# A nanobody against the DUF2513 protein of Aquitalea magnusonii

A phenylalanine one residue from the C-terminus is the landmark of this largely helical site on the DUF2513 domain-containing protein of Aquitalea magnusonii. The structures and binding effects below may be plausible, but all are computed and none is measured.

Target: MKRDWDLIRAILVVAEESEGPLSTADVEGWPADAVNYHIELIVEAGLATGGCTTYLNNGGRTCRIESLTWQGHELLDGIRSKTAWNAIQRVAKEKGLALTFEVVKLAAAEVVKSLFR

Starting nanobody: EVQLVESGGGLVQPGGSLRLSCAASGYTSNIDIMGWYRQAPGKGREFVAAILRGGSTVYADSVKGRFTISRDNSKNTVYLQMNSLRAEDTAVYYCAAIKLDDEIEKYWGQGTQVTVSS

Computed backbone of the complex, before any changes:
Amino acid sequence: MKRDWDLIRAILVVAEESEGPLSTADVEGWPADAVNYHIELIVEAGLATGGCTTYLNNGGRTCRIESLTWQGHELLDGIRSKTAWNAIQRVAKEKGLALTFEVVKLAAAEVVKSLFR
Amino acid sequence: EVQLVESGGGLVQPGGSLRLSCAASGYTSNIDIMGWYRQAPGKGREFVAAILRGGSTVYADSVKGRFTISRDNSKNTVYLQMNSLRAEDTAVYYCAAIKLDDEIEKYWGQGTQVTVSS
């Protein structure tokens, strides 16, 4: 399964808006398997705390995010706005760069700087 | 509608320090970015520093390591600590506040003069 940065963004937005832990079901518009996979990636990258539990009776899986980490909040600052997110993707595409954590951070900084010119 | 008032400018010798303040008032909810740009006579606007709602900071290369942007915990005031000032830092410094949503809204103050001279 490939990384989907739109889903990563969506999970982080919902997690920031939630008053408590976020579960897979709270992220609407994507298949549960995709949400579970991306929650694991987000936790592995240190953007949030949480994890997944596999049910013994049917092999089903549920994932949750307890809270965003400091690094998760910093990333979300740059991509929370849909307008900013579209600009970030445009900057990356214009430079021929694949979206990675570092590319997204660098593009976000460039977008921020451009708002002051 | 957001109003921004800068303060803390002045005359300082090279190597000196100043601390600028920017107080925001009005409809200050949902300000996503606060920061500073500067404009020297006969030059265009130059980005200086910004702080985002979640605490992330961005600096121009020309000020990185010398300037520090920070925000009051009440979220309505941003500060720019300027250390190791140089003659080329002489400019009018403007505070800006930016709301990001479907439409970008930008607000800026009247500016405060910083002069670095012997």

Numbering runs sequentially along each chain. At the start, the nanobody's Ile33, Tyr37, Phe47, Ala50, Ala96 and Ile98 surround that phenylalanine, Phe116. CDR2 faces target Asp77, and CDR3 lies along target Ser81, Thr83 and Leu115. Each step modifies the current lead, the best design so far, and is judged against it.

## CDR2 and the hydrophobic patch

Step 1, L52Y in CDR2, is superior by the score and becomes the current lead. Tyrosine keeps leucine's contacts with target Asp77 and Val112 and adds Gly78, whose lack of a side chain may suit a flat ring. The nanobody's Arg53 also leaves the like-charged target Arg80, while Gly54 loses a backbone hydrogen bond to Asp77 and Ile33 loses touch with Val112.

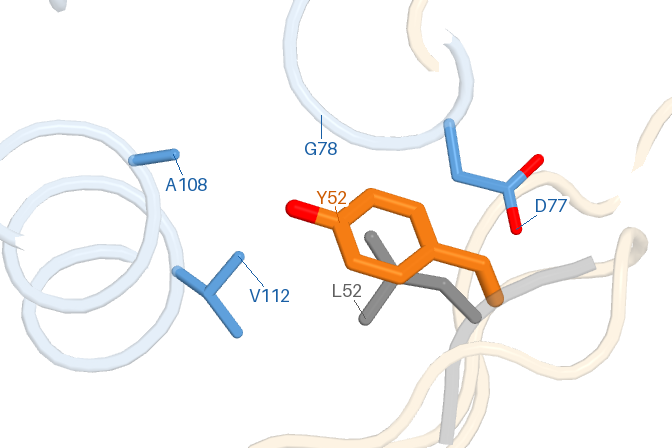
L52Y beside target Asp77, Gly78, Ala108 and Val112, with the old side chain gray, the new one orange and the target's residues blue. Dashes in these pictures mark polar contacts in a single prediction; the text counts only contacts that most of the models share.

Step 2, I33F/D101L, is far less likely to bind, by the model. In CDR1, Phe33 touches target Val112 and Leu115 as well as Phe116, and in CDR3, Leu101 keeps the backbone hydrogen bond to target Thr83. The ring may crowd the patch despite its extra contacts, but neither substitution is tested alone.

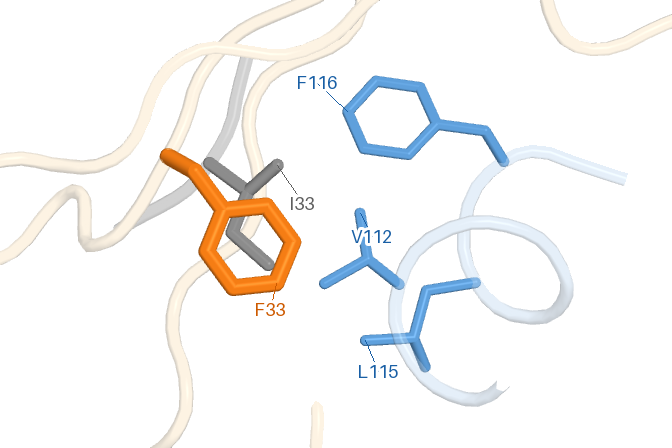
I33F with target Val112, Leu115 and Phe116.

## CDR3 and CDR2 around target Thr83 and Asp77

With I104M in CDR3, step 3 is about level by the score, so isoleucine stays. Methionine still rests against target Thr83 but lets go of Leu115, a contact that appears dispensable at this position.

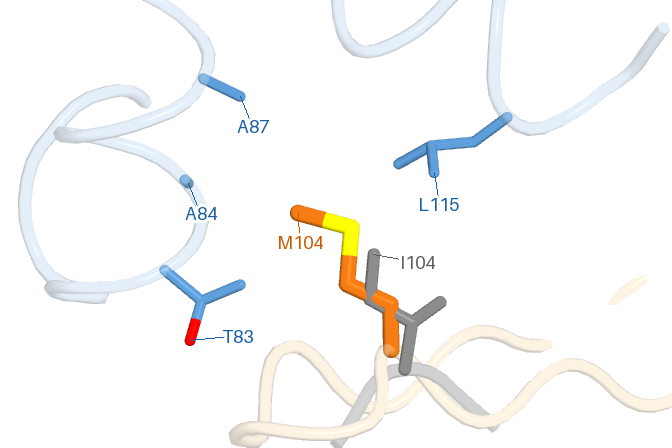
I104M near target Thr83, Ala84, Ala87 and Leu115.

D101G, in step 4, leaves the modelled chance of binding about the same and is not kept. The hydrogen bond to target Thr83 comes from the nanobody's backbone, so it survives removal of the side chain.

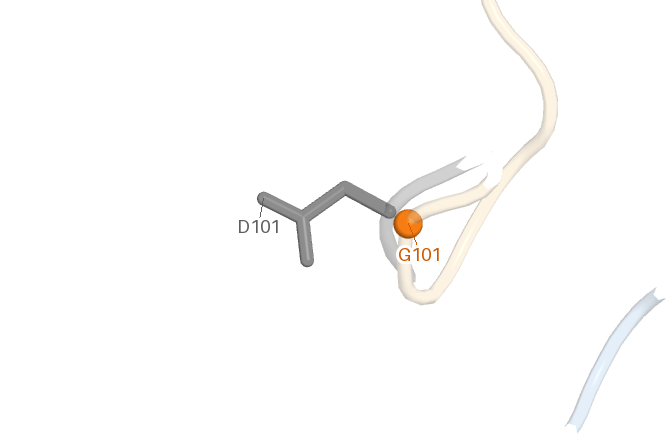
D101G, with no target residue close enough to be drawn.

Step 5 makes S56G in CDR2 and is inferior by the score. Serine packs against target Asp77 and hydrogen-bonds to it through both side chain and backbone, whereas glycine merely grazes Glu74. The nanobody's Gly54 regains its bond to Asp77, which apparently does not compensate. In CDR3, Asp101 switches its bond from target Thr83 to Ser81, and Lys106 loses its bond to the Leu115 backbone.

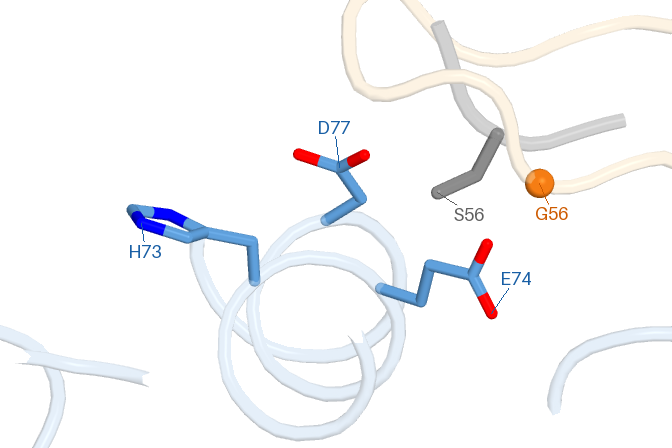
S56G beside target His73, Glu74 and Asp77.

In step 6, D101Q is about as likely to bind as the current lead, by the model, and is set aside. The backbone bond to target Thr83 persists again, suggesting that the aspartate's charge matters little.

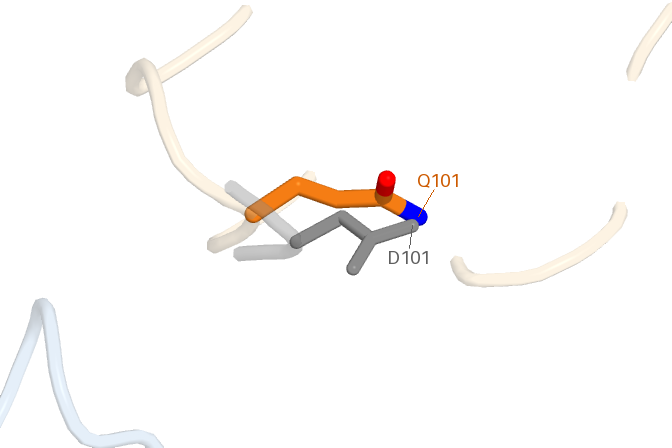
D101Q, shown without target residues because none is near enough.

## The helix carrying target Val112 and Phe116

Step 7, V58L/I98M, is far inferior by the score. Leu58 in CDR2 meets target Ala109, Val112 and Lys113 as valine does, and Met98 in CDR3 keeps Leu115 and Phe116. These contacts do not explain the drop. Both substitutions remove a β-branched side chain, so a poorer fit at either is possible.

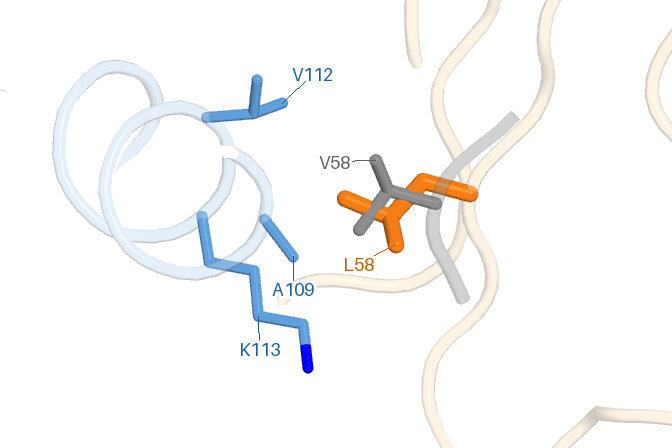
V58L against target Ala109, Val112 and Lys113.

The model makes step 8, Y52K/I98F, less likely to bind. Lys52 gives up target Asp77 and Gly78 and only brushes Val112, while Phe98 retains Leu115 and Phe116. The nanobody also loses Ser56's side-chain bond to Asp77 and Lys106's bond to Leu115. Losing the tyrosine ring is a plausible cause, though Phe98 may share the blame.

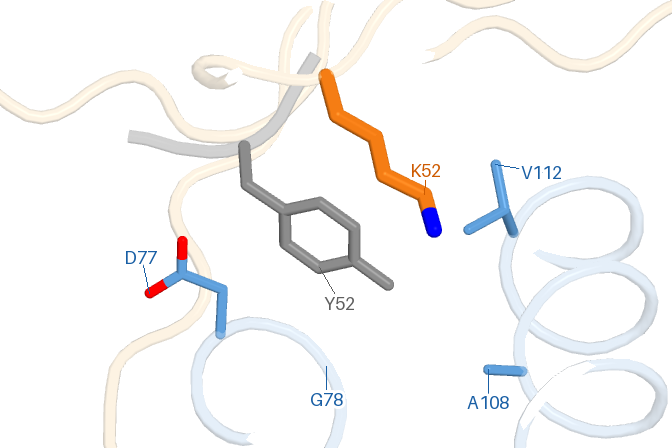
Y52K with target Asp77, Gly78, Ala108 and Val112.

## Target Arg80 and the CDR3 surface

Step 9, G54Q/K99F, is superior by the score, and both substitutions join L52Y in the current lead. Where glycine hardly reaches target Asp77, Gln54 in CDR2 lies against target Arg80 and hydrogen-bonds to it, as an amide oxygen can with a guanidinium group. Ser56 also gains contact with target Glu74. Position 99 in CDR3 has no steady target contact before or after. Glutamine offers the more visible explanation, but the credit belongs to the pair.

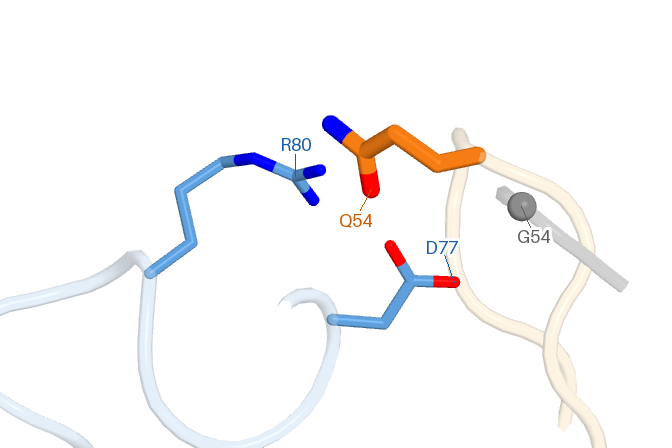
G54Q near target Asp77 and Arg80.

For step 10, I98V/L100F, the score is about unchanged, and the pair is not adopted. Val98 keeps target Leu115 and Phe116. Phe100 spreads from target Ser81 onto Thr83, Ala84 and Leu115, but loses leucine's backbone bond to Ser81. Gains and losses may cancel.

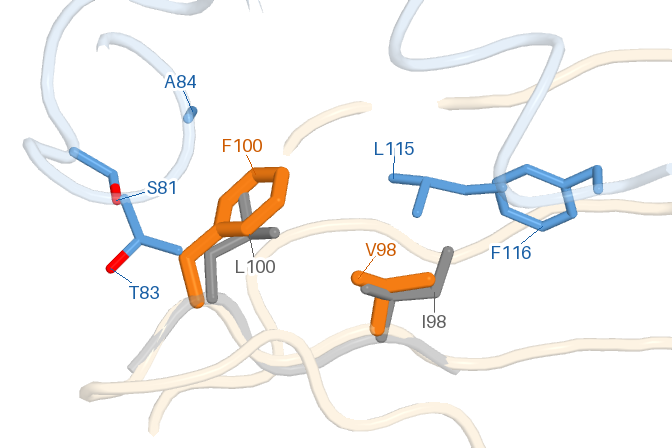
L100F and I98V with target Ser81, Thr83, Ala84, Leu115 and Phe116.

I98L/D102Y, in step 11, is much less likely to bind, by the model. Leu98 still touches target Leu115 and Phe116, position 102 remains at the fringe of Thr83, and Leu100 gains a backbone bond to Thr83. Nothing here accounts for the decline, and either substitution could be responsible.

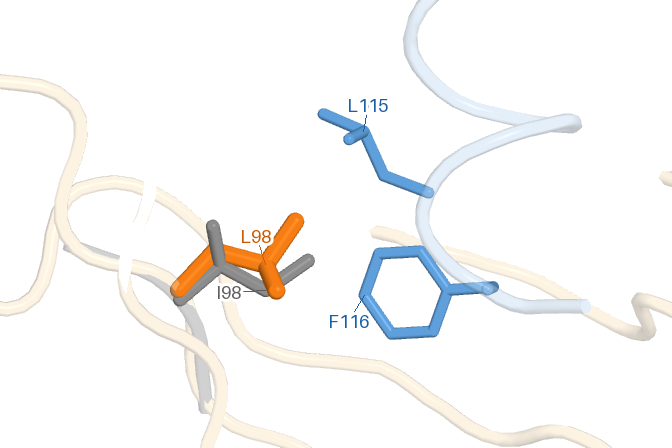
I98L against target Leu115 and Phe116.

Step 12 introduces L100V, which is inferior by the score. Valine rests on target Thr83 and loses both the packing and the backbone bond at Ser81, while Gln54 loses its bond to target Arg80. The shorter side chain may support this edge of the interface less well.

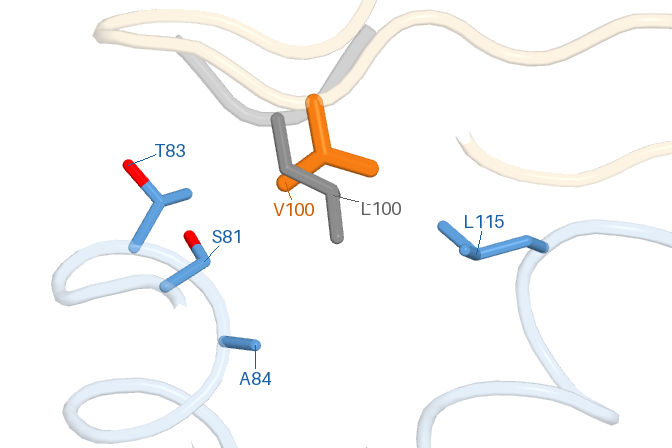
L100V near target Ser81, Thr83, Ala84 and Leu115.

## CDR2 along target Glu74, Asp77 and Arg80

By the model, step 13, Y52R, is far less likely to bind. Arginine touches target Asp77 without forming a salt bridge and leaves Gly78 and Val112. Ser56 loses its backbone bond to Asp77 and its contact with Glu74. As with lysine, a flexible charged chain seems a poor cover for this partly nonpolar surface.

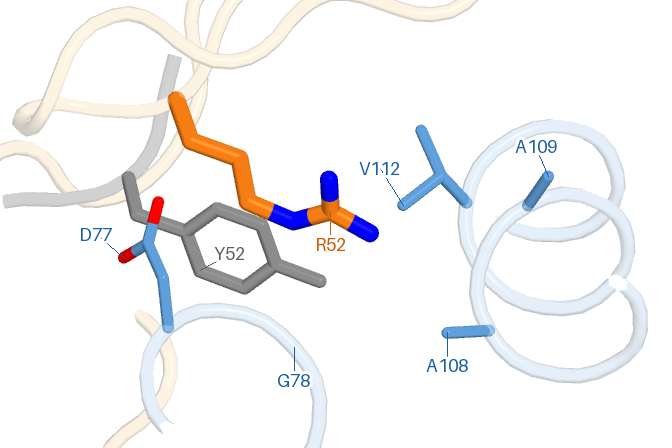
Y52R with target Asp77, Gly78, Ala108, Ala109 and Val112.

Q54N makes step 14 far inferior by the score. The amide, now one carbon shorter, bonds to target Asp77 instead of Arg80, and Ser56 loses its packing and backbone bond there. Asparagine probably cannot reach Arg80 and competes with the serine instead.

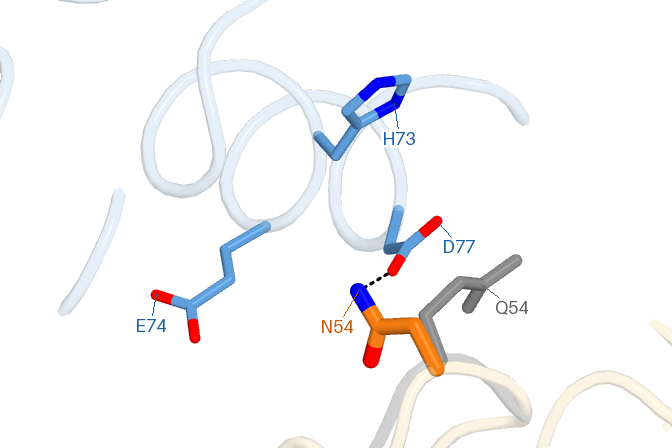
Q54N near target His73, Glu74 and Asp77, with the old nanobody laid onto the new pose.

Step 15, S56N, also comes out far inferior by the score. Asparagine keeps target Glu74 but loses every contact with Asp77, and Gln54 parts from target Arg80. Together with the glycine result, this suggests a need for a hydrogen-bond donor small enough to sit close to Asp77.

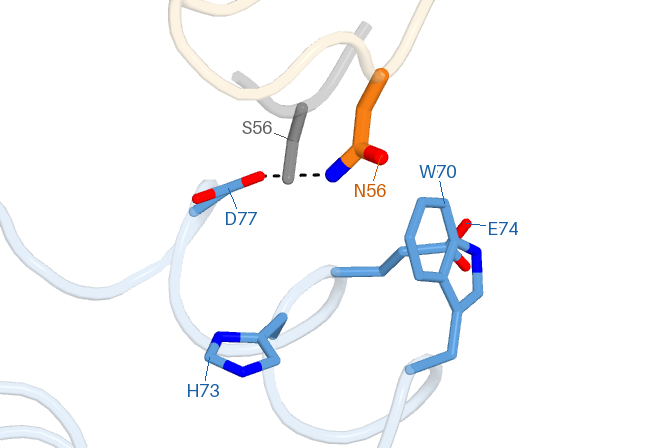
S56N beside target Trp70, His73, Glu74 and Asp77.

## The pocket around target Phe116

With G35L in CDR1, step 16 is far less likely to bind, by the model. Glycine only just touches target Phe116, and with leucine the complex cannot be placed reliably. The added side chain probably fills space that the target's ring needs.

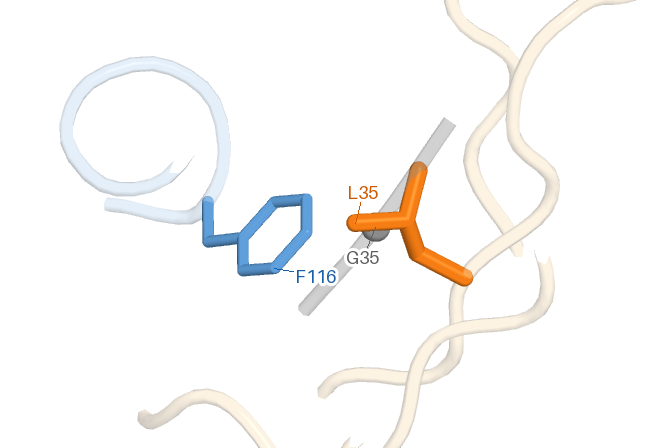
G35L next to target Phe116.

Step 17, I98Q, is far inferior by the score. Glutamine still touches target Leu115 and Phe116, but the nanobody's Phe47 and Ala50 lose Phe116, and its Arg45 loses target Arg117. New contacts, including a bond from Tyr37 to the target Lys113 backbone, do not make up for this. A polar amide probably unsettles the hydrophobic pocket.

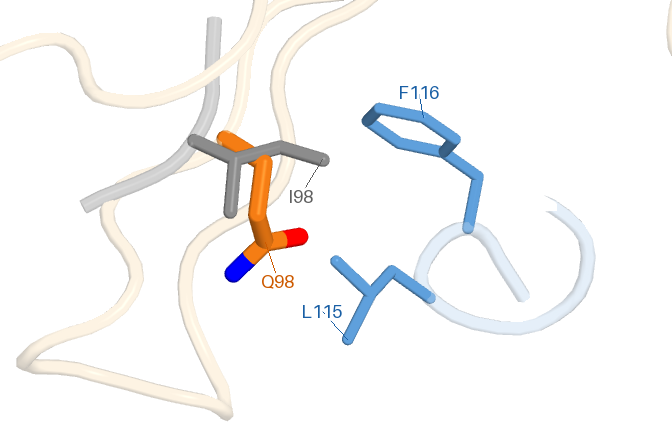
I98Q with target Leu115 and Phe116.

## What the target wants

The best design overall is the step 9 lead, L52Y/G54Q/K99F. It is far superior to the start by the score, and its interface is predicted with confidence.

Final nanobody: EVQLVESGGGLVQPGGSLRLSCAASGYTSNIDIMGWYRQAPGKGREFVAAIYRQGSTVYADSVKGRFTISRDNSKNTVYLQMNSLRAEDTAVYYCAAIFLDDEIEKYWGQGTQVTVSS

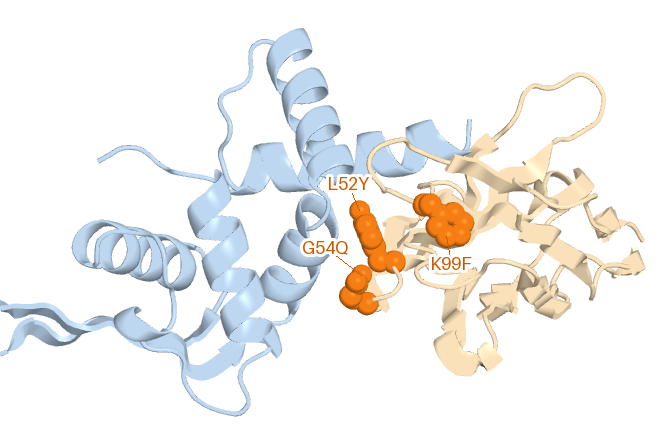
The whole final complex, with the target pale blue, the nanobody pale orange and the side chains that differ from the start as orange spheres.

The predictions favor a largely hydrophobic pocket for target Phe116, lined by the nanobody's Ile33, Tyr37, Phe47, Ala50, Ala96 and Ile98, with Gly35 leaving room. Position 98 seems to prefer a β-branched hydrophobe, although only glutamine is tested there alone.

In CDR2, they favor tyrosine at 52 over target Gly78 and Val112, glutamine at 54 to reach target Arg80, and serine at 56 to bond with target Asp77. In CDR3, leucine at 100 suits target Ser81 better than valine does. Position 101 works through its backbone and tolerates glycine or glutamine, and 104 accepts methionine.

The changes to avoid, by the model, are bulk at 35, positive charge at 52, a shorter amide at 54, glycine or asparagine at 56, and a polar side chain at 98.